The starting design is a nanobody (VHH) of 116 residues, and modelling finds no settled way for it to sit on its target, an IgGFc-binding protein N-terminal domain-containing protein from Chryseobacterium. All structures and binding effects here are computed, and only experiments could confirm them.

Target sequence: MKKKCFTVAVAIASVMINAQTGLVGVNTSTPTNTLDVNGTARVRNLLPNTFNSSVDKVVVADADGVLKSVPANAISSSSYEVLFDLTPIIDVGISDSNPNGDDARTPVTIQNQTITLTKDALVQINFAVPIWDVFKYGTSAAPTDGGSKMLRTHLVVDNAIVVKSTNTYTNTSVGTGTGTSVEALKGVFFNTGSAFVKLTAGTHTIRLEGTCNPYITCRQGGGGQGTKFQAVALY

Starting nanobody: EVQLVESGGGLVQPGRSLTLSCAASGFTVSDYYMGWYRQAPGKQRELVAAIDDGQTAYADSVKGRFTISRDNAKNSIYLQMNSLRPEDTALYYCAALDQGEYSYYWGQGTQVTVSS

In silico complex, binder last:
């Protein structure tokens, strides 16, 4: 029995020493990390644990795919930013001198806000706008013609109407046995609305504008209980 | 009885400053929406500045030049008008909102005239 069989056994044993160098490559012969997987990895039996944000860490991968840990509180949840929350708002006089007008009128700006977003957001916008001093055009008296009066407030984002809020008022007679009431509109109406709008990073405009027609004047805006104009960015 | 008394109007040169005062009686100014309005000849009355619950609003034409403020100890509101222009010439009114009736109490007004 010849020395040639003994020589082959020694050559095979030398290959096993390289697996103990402290680097492990899976599908790579040039690992650059202690464990370098050129592919995917699966861990089948991760035991469940109660999450403890004061001691547990989150595992993340960097741009090179290297796994790193971060504190659990470094991963932000959804956040929000108040862009504006106005009380009071500006009030404006609105006039329509056309006795035969229709619903289409040039709106008057009530309040305009310029906002700047540092990142894309879903923006929630809410408003409640008082409408008051609804008078017949050229007078300080409530309308008596029995016709419908259109009181409109628009929410406008980047010059596009997002919400139309309309209140229709008819000054009809209330029977008193001998006449009609002409003081049907004392106090205030409110036009309200809300929207969620997807806005990109950068500068945007959010405004309220209004109309009051036909052949009436009104004021829209001001302050007091129930007035609102606000926007919140949700991230 | 609710009363609002404006004072501090007058004739001033362009670029100068003026302070208007409004003394209130019959209510507490800190509890009310209050504002300064102005009316120039041939124009509609317009809001200049408003204050409610410590928050303020300004017309675009006066933003950065005018400041509304409140002094609760004197039961008064003020309008500080800086960098006055000829177009600020108007009769200035103090107003308080009656939230129950949603109607304003008005003062008598104080004249501001800006001219050289």
């Amino acid at each position: 029995m010849k020395k040639k069989c003994f020589t082959v056994a020694v050559a095979i044993a030398s290959v096993m020493i390289n697996a103990q160098t402290g680097l492990v490559g899976v599908n790579t012969s040039t690992p650059t990390n202690t464990l370098d997987v050129n592919g995917t990895a699966r861990v089948r039996n991760l035991l469940p644990n109660t999450f403890n944000s004061s001691v547990d860490k989150v595992v993340v991968a960097d741009a090179d795919g290297v796994l790193k840990s971060v504190p659990a509180n470094a991963i932000s949840s959804s956040s929000y930013e108040v862009l504006f929350d106005l009380t009071p708002i500006i009030d404006v006089g609105i006039s329509d001198s056309n006795p035969n007008g229709d619903d289409a009128r040039t709106p008057v700006t009530i309040q305009n806000q310029t906002i700047t977003l540092t990142k894309d957001a879903l923006v929630q916008i809410n408003f409640a706008v008082p409408i008051w001093d609804v008078f017949k055009y050229g007078t300080s008296a409530a309308p008596t013609d029995g016709g419908s009066k259109m009181l409109r407030t628009h929410l406008v984002v980047d010059n596009a109407i997002v919400v139309k809020s309309t209140n229709t008022y008819t000054n009809t007679s209330v029977g008193t046995g001998t006449g009609t009431s002409v003081e049907a509109l004392k106090g205030v109406f409110f036009n309200t609305g809300s929207a969620f709008v997807k806005l990109t990073a950068g500068t945007h405009t959010i405004r309220l504008e209004g109309t009051c027609n036909p052949y009436i004047t009104c004021r829209q805006g001001g302050g007091g209980q129930g007035t609102k104009f606000q926007a919140v960015a949700l991230y | 009885e609710v009363q609002l008394v404006e004072s501090g109007g007058g004739l001033v040169q362009p670029g100068r400053s003026l302070t208007l005062s409004c003394a209130a009686s019959g209510f507490t100014v800190s509890d009310y929406y209050m504002g300064w309005y102005r009316q120039a000849p041939g124009k509609q009355r317009e809001l200049v500045a408003a204050i409610d619950d410590g928050q303020t609003a300004y017309a675009d034409s006066v933003k950065g030049r005018f400041t509304i403020s409140r002094d609760n100890a004197k039961n008064s509101i003020y309008l500080q008008m800086n960098s006055l222009r000829p177009e600020d010439t108007a009769l200035y009114y103090c107003a308080a909102l009656d939230q129950g009736e949603y109607s304003y109490y008005w003062g008598q007004g104080t004249q501001v005239t800006v001219s050289s």

Residues are numbered sequentially along each chain, not by an antibody scheme. CDR1, CDR2 and CDR3 are the nanobody's variable loops. Each trial modifies the baseline, meaning the best design so far, and is compared with it.

## Trial 1: positions 33 and 102

The binder's Tyr33 in CDR1 and Tyr102 in CDR3 both change to Phe, and predicted binding is reduced. Each replacement keeps the ring and removes its hydroxyl. Neither design can be placed reliably on the target, so contacts cannot explain the difference. The starting design remains the baseline.

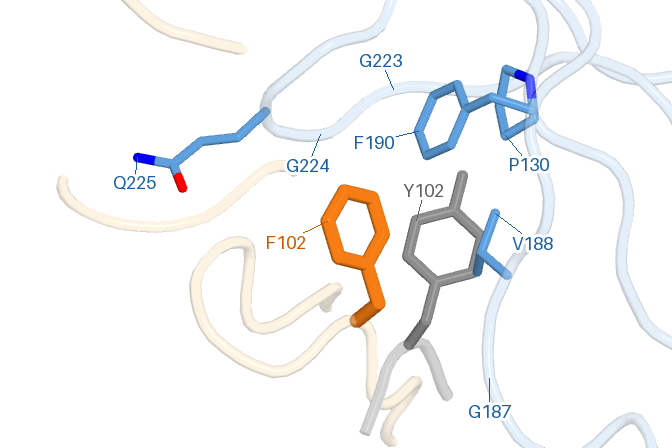
Binder Tyr102 to Phe, with the old side chain gray, the new one orange, and target residues including Val188 and Phe190 blue. Dashes in these pictures mark polar contacts in a single prediction; the text follows the consensus of the predictions, so the two can differ.

## Trial 2: position 52

Changing the binder's Asp52 to Tyr in CDR2 is predicted to boost binding. The nanobody now takes up a defined position, with the new ring against the target's loop residues Thr87, Pro88 and Gly224. Proline and glycine offer surfaces on which an aromatic ring can rest, whereas a short, charged Asp is costly to remove from water. That probably explains the gain, and Tyr52 joins the baseline.

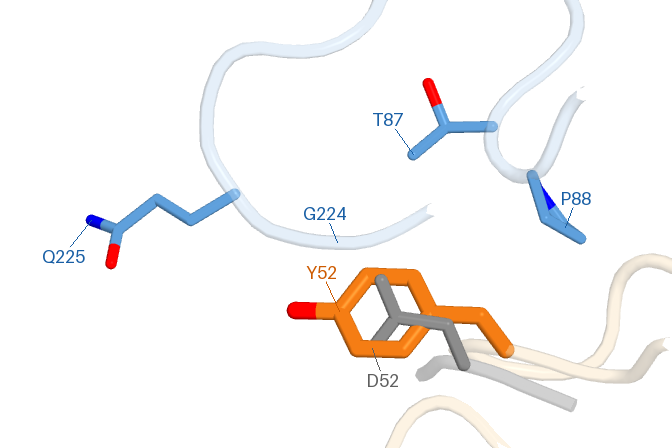
Binder Asp52 to Tyr, with target Thr87, Pro88, Gly224 and Gln225.

## Trial 3: positions 52 and 58

With Tyr52 to Arg and Tyr58 to Val, both in the binder's CDR2, predicted affinity is much lower. In the baseline, Tyr52 lies against the target's loops while Tyr58 only grazes target Ile90. The variant has no dependable placement. Trading the ring at 52 for a flexible, charged chain is the likelier cause, although the replacements are not tested separately.

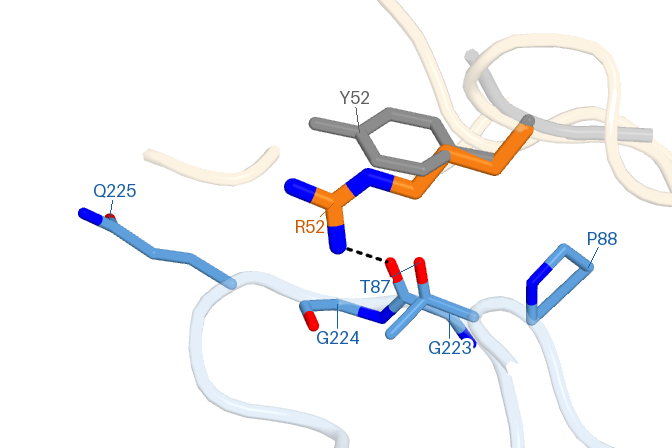
Binder Tyr52 to Arg, with target residues including Thr87, Pro88 and Gly224.

## Trial 4: positions 33 and 58

The binder takes Tyr33 to Phe and Tyr58 to Asn, and the predicted effect is negative. Tyr33 normally rests on target Pro88, Gly222 and Gly223, and Tyr58 brushes target Ile90. After the change, the nanobody's position is uncertain. Both variants carrying Phe33 fare worse, which hints that the hydroxyl matters, but each includes a second replacement.

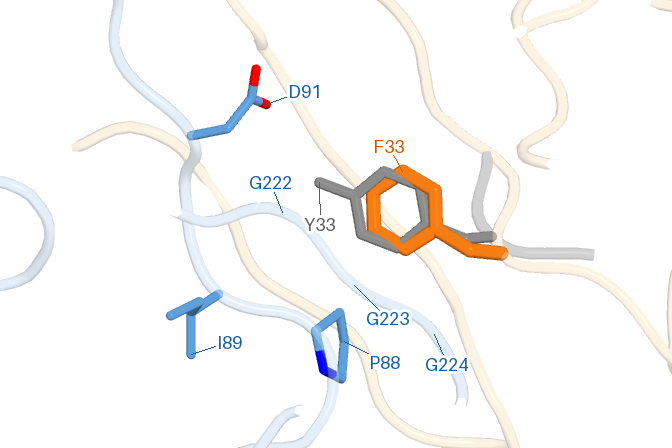
Binder Tyr33 to Phe, with target residues including Pro88, Asp91 and Gly222.

## Trial 5: positions 56 and 97

Thr56 to Phe in the binder's CDR2 and Leu97 to His in its CDR3 are together predicted to diminish binding. The original side chains make only glancing contact, Thr56 with target Pro88 and Leu97 with target Gly223. The variant does not dock convincingly. Added bulk at 56 or polarity at 97 could be responsible, but such light contacts leave the cause open.

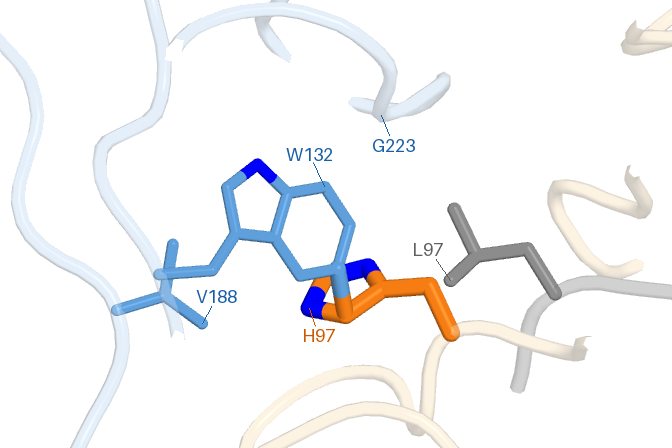
Binder Leu97 to His, with target Trp132, Val188 and Gly223.

## Trial 6: positions 33 and 55

When the binder's Tyr33 goes to Arg and its Gln55 in CDR2 to Ser, predicted binding is sharply reduced. Gln55 only skims the target from Asp85 to Pro88, whereas Tyr33 lies against the proline and glycine patch. No reliable arrangement survives the change. Arg is plausibly a poor substitute for a ring on this surface, as suspected at position 52.

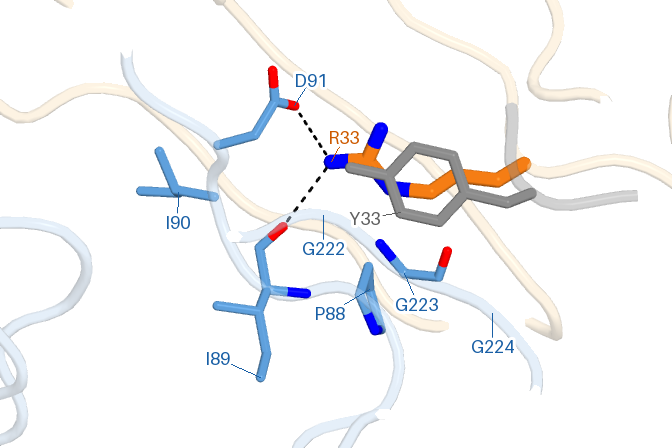
Binder Tyr33 to Arg, with target residues including Pro88, Gly222 and Gly223.

## Trial 7: position 102

On its own, the binder's Tyr102 to Phe leaves predicted binding essentially unchanged. Tyr contacts target Pro130, Trp132 and Val188, while Phe contacts target Val188 and Phe190. These partners are largely hydrophobic, so either ring seems to serve and the hydroxyl appears dispensable. The baseline keeps Tyr102.

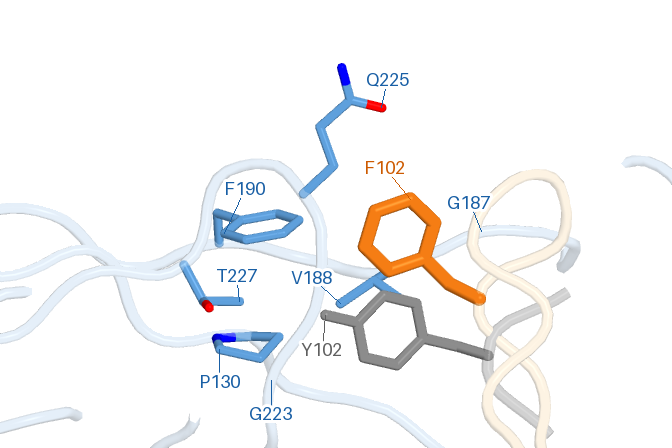
Binder Tyr102 to Phe, with target residues including Pro130, Val188 and Phe190.

## Trial 8: positions 58 and 104

With the binder's Tyr58 to Met and, in CDR3, Tyr104 to Gln, predicted affinity is higher. Met58 grazes target Ile90 just as Tyr does. Gln104 stays against target Trp132 but hydrogen bonds to target Asp133, where Tyr bonds to Asp91.

The interface also adjusts elsewhere. In the binder's framework, Gln44 gains a hydrogen bond to target Ser95 and Leu47 meets target Asp91. Binder Leu97 settles against target Trp132, while binder Tyr102 leaves that residue and Pro130. The benefit may come from this wider rearrangement and cannot be assigned to either replacement. Both enter the baseline.

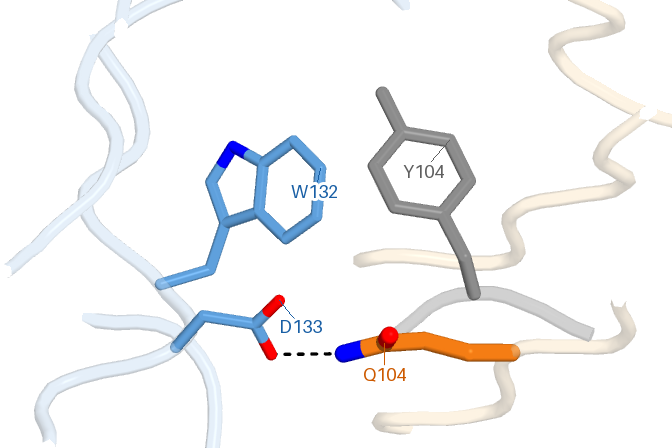
Binder Tyr104 to Gln beside target Trp132 and Asp133, with the old binder laid onto the new pose.

## Trial 9: positions 33 and 52

Changing the binder's Tyr33 to Pro and Tyr52 to His has a strongly negative predicted effect. In the baseline, both rings cover the target loops around Pro88. Tyr33 also hydrogen bonds to target Asp91, and Tyr52 to the backbone of target Gln225. Pro lacks the aromatic ring and constrains the backbone, while His is smaller and more polar than Tyr. The variant has no clear placement, probably because two anchors are disturbed at once.

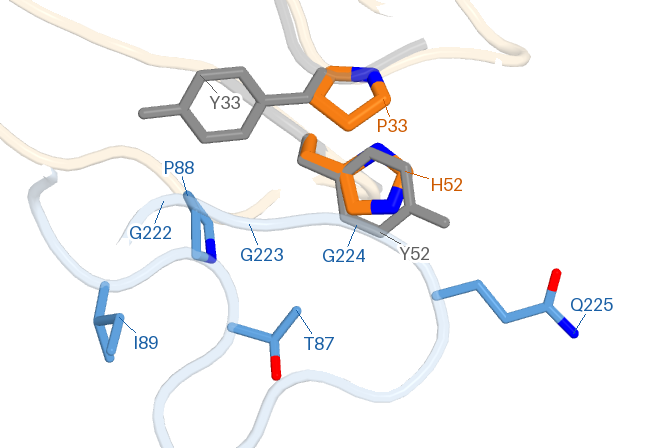
Binder Tyr33 to Pro and Tyr52 to His, laid onto the earlier design's pose, with target residues including Pro88, Gly223 and Gln225.

## Trial 10: positions 55 and 99

The binder's Gln55 to Phe and Gln99 to His are predicted to diminish binding greatly. Gln55 rests on target Thr87, and Gln99 in CDR3 lies against target Pro130, Trp132 and Val188. With both replaced, the model cannot position the nanobody with confidence. Rigid rings may fit poorly where flexible chains can adapt, though either site could be responsible.

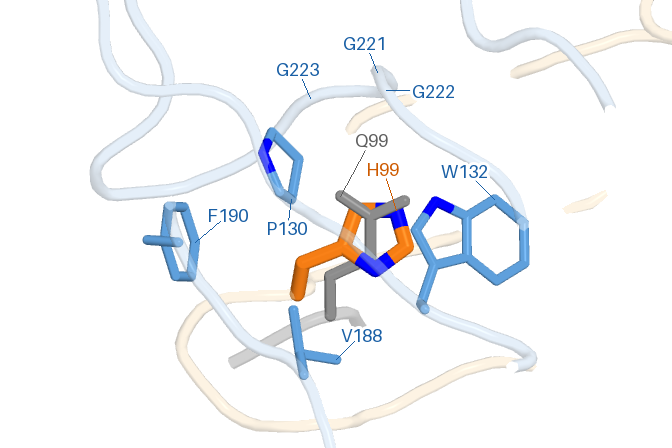
Binder Gln99 to His, with target residues including Pro130, Trp132 and Val188.

## Trial 11: positions 57 and 104

Ala57 to Phe in the binder's CDR2 accompanies Gln104 to Asn, and predicted binding is reduced. Phe57 keeps Ala's contact with target Pro88 and adds Ile90, while Asn104 preserves the contacts with target Trp132 and Asp133. Nothing local explains the decline. Despite some gains elsewhere, binder Gln44 loses its hydrogen bond to target Ser95, and binder Gln99 leaves target Trp132 and Val188. These indirect losses may outweigh the added contacts.

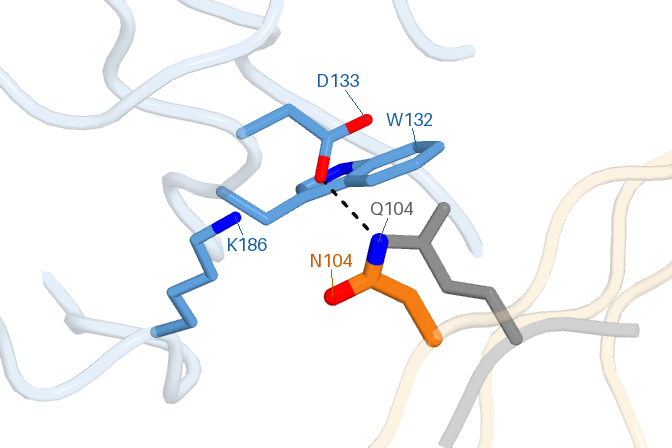
Binder Gln104 to Asn, with target Trp132, Asp133 and Lys186.

## Trial 12: positions 55 and 104

After the binder's Gln55 changes to Ser and Gln104 to Arg, predicted affinity is lower. Ser55 retains only faint contact with target Thr87 and Pro88. Arg104 stays on target Trp132 and forms salt bridges with target Asp91 and Asp133, but also approaches the target's positively charged Arg219. Meanwhile, binder Gln99 moves from the hydrophobic patch to target Gly224 and Gln225. Repulsion and lost packing may cost more than the salt bridges return, so a charge must be judged against all its neighbors.

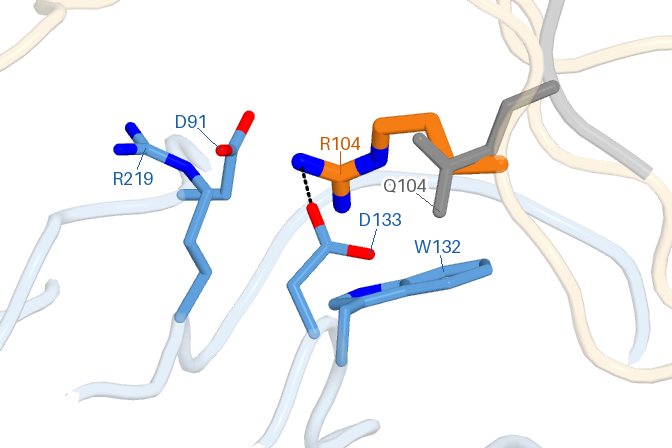
Binder Gln104 to Arg, with target Asp91, Trp132, Asp133 and Arg219.

## Trial 13: positions 55 and 97

For the binder's Gln55 to Leu with Leu97 to Trp, the predicted effect is strongly negative. The baseline has Gln55 against target Thr87 and Leu97 against target Trp132, but the variant finds no trustworthy fit. Trp may be too large for the space Leu occupies, although losing the polar amide at 55 could also contribute.

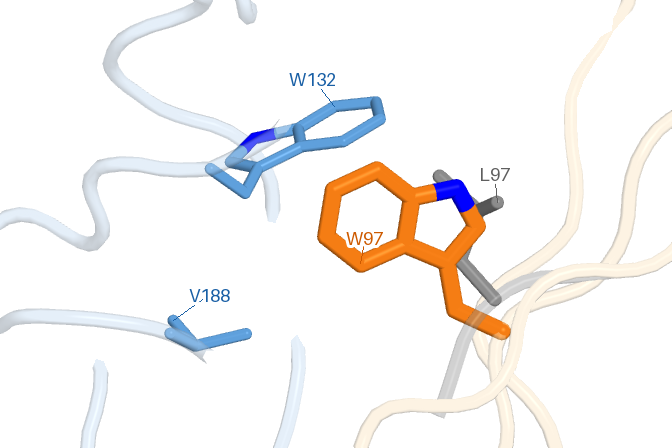
Binder Leu97 to Trp, laid onto the earlier design's pose, with target Trp132 and Val188.

## Trial 14: positions 99 and 104

The binder's Gln99 goes to Ser and Gln104 returns to Tyr, and predicted binding is improved. In place of Gln's contacts with target Pro130, Trp132 and Val188, Ser99 touches target Phe190 and hydrogen bonds to the backbone of Gly223 and Gln225. A short side chain with a hydroxyl suits a glycine-rich loop, whose backbone is accessible. Tyr104 spreads over target Trp132, Asp133 and Gly187 and bonds to the backbone of Asp133.

Binder Tyr33, Tyr37 and Tyr52 also gain packing, against target Asp91, Arg219 and Gly223 respectively. Both replacements are carried forward. Tyr104 leaves in one favorable pair and returns in another, which shows how little a paired result says about either member.

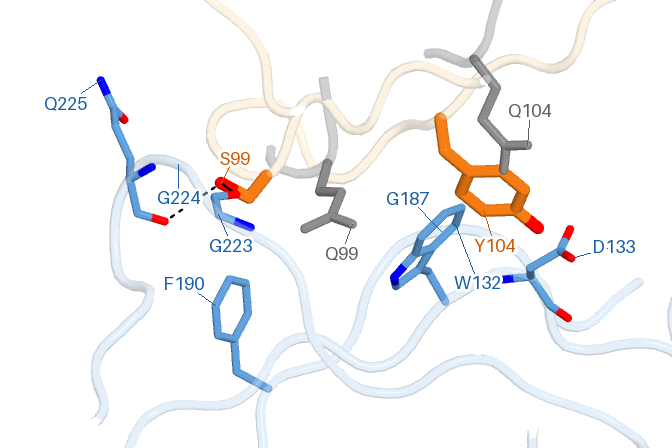
Binder Gln99 to Ser and Gln104 to Tyr, with target residues including Trp132, Asp133, Phe190, Gly223 and Gln225.

## Trial 15: position 99

Changing only the binder's Ser99 to Tyr makes predicted affinity much lower. The ring lies against target Gly224 and Gln225, without Ser's backbone hydrogen bonds or its contact with target Phe190. Binder Tyr33 also loses packing on target Asp91, and binder Tyr52 on target Thr87. The likely lesson is size: Tyr has a hydroxyl too, but holds it too far out to do the same job.

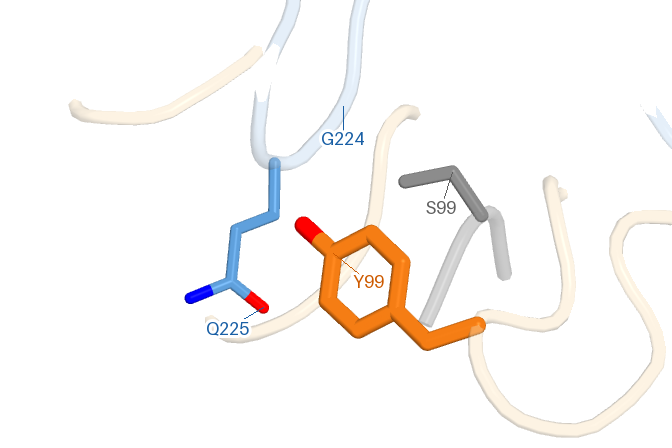
Binder Ser99 to Tyr beside target Gly224 and Gln225, with the old binder laid onto the new pose.

## Trial 16: positions 102 and 104

Together, the binder's Tyr102 to Asp and Tyr104 to Arg are predicted to diminish binding severely. Tyr102 lies on target Val188 and Phe190, and its backbone hydrogen bonds to that of Val188. Asp102 gives these up and contacts only target Gly187. Arg104 stays on target Trp132 and forms a salt bridge with Asp133, but loses Tyr's bond to that residue's backbone. Putting a charge on a hydrophobic patch probably accounts for part of the decline.

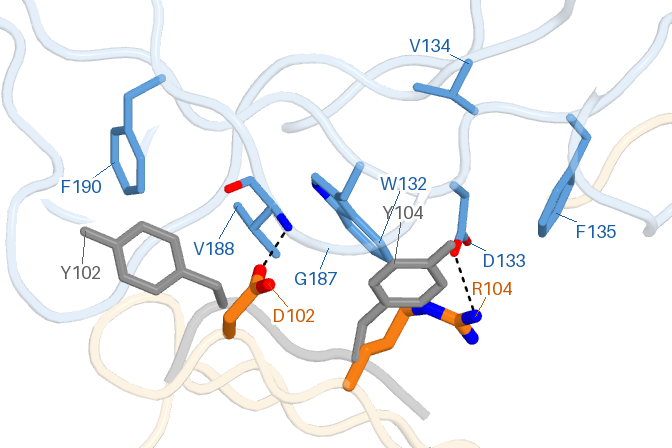
Binder Tyr102 to Asp and Tyr104 to Arg, with target residues including Trp132, Asp133, Val188 and Phe190.

## Trial 17: positions 58 and 100

With the binder's Met58 to Tyr and, in CDR3, Gly100 to Glu, predicted binding is greatly reduced. Met58 has no persistent target contact, and Tyr58 merely brushes target Ile90. Gly100 grazes target Gln225, while Glu100 finds no lasting partner. Yet the nanobody shifts, and its Tyr33, Tyr37 and Tyr52 lose the packing gained in trial 14. Direct contacts do not explain this. Gly may permit a CDR3 shape that Glu disfavors, or position 58 may act indirectly.

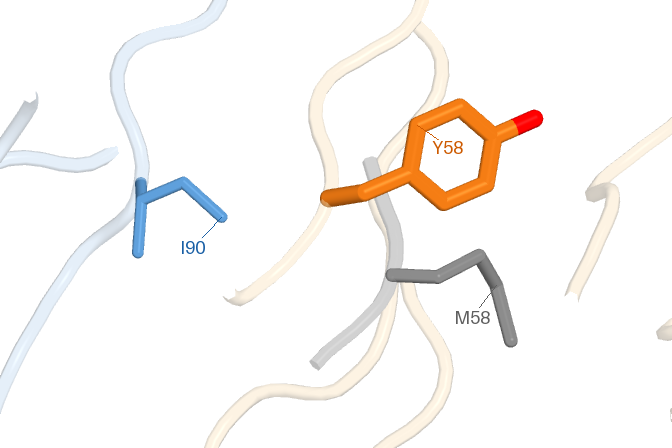
Binder Met58 to Tyr, with target Ile90.

## The resulting design

The best design is that of trial 14, with predicted binding greatly improved over the start. Its net replacements are Asp52 to Tyr, Tyr58 to Met and Gln99 to Ser, and confidence in its modelled interface is moderate.

Final nanobody: EVQLVESGGGLVQPGRSLTLSCAASGFTVSDYYMGWYRQAPGKQRELVAAIYDGQTAMADSVKGRFTISRDNAKNSIYLQMNSLRPEDTALYYCAALDSGEYSYYWGQGTQVTVSS

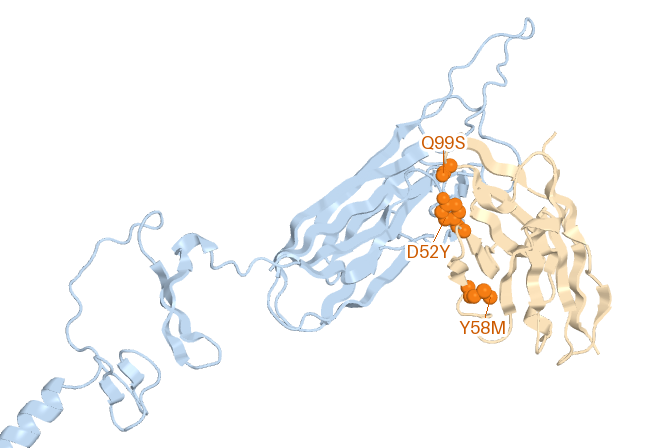
The whole final complex, with the target pale blue, the binder pale orange, and side chains that differ from the start as orange spheres.

## What the target wants

The predictions favor Tyr at binder positions 33 and 52, covering target Pro88 and the glycine-rich loop, with Tyr33 also bonding to target Asp91. At binder position 99 they favor a small, polar Ser that reaches that loop's backbone. The evidence is clearest at 52 and 99, where single replacements isolate the effect.

On the target's hydrophobic surface of Pro130, Trp132, Val188 and Phe190, the favored binder offers Leu97, an aromatic ring at 102, and Tyr104. The framework contributes too, although it is never varied: binder Tyr37, Gln44, the Arg45 backbone and Trp106 hydrogen bond to target Asp91, Ser95, Arg219 and Asp133 respectively.

The predictions argue against Asp at binder position 52 and a bulky ring at 99. More tentatively, since the evidence comes from paired replacements, they favor keeping the binder's Gln55, Met58 and Gly100, and avoiding rings at 55 to 57 or 97, Asp at 102, and Arg at 33, 52 or 104.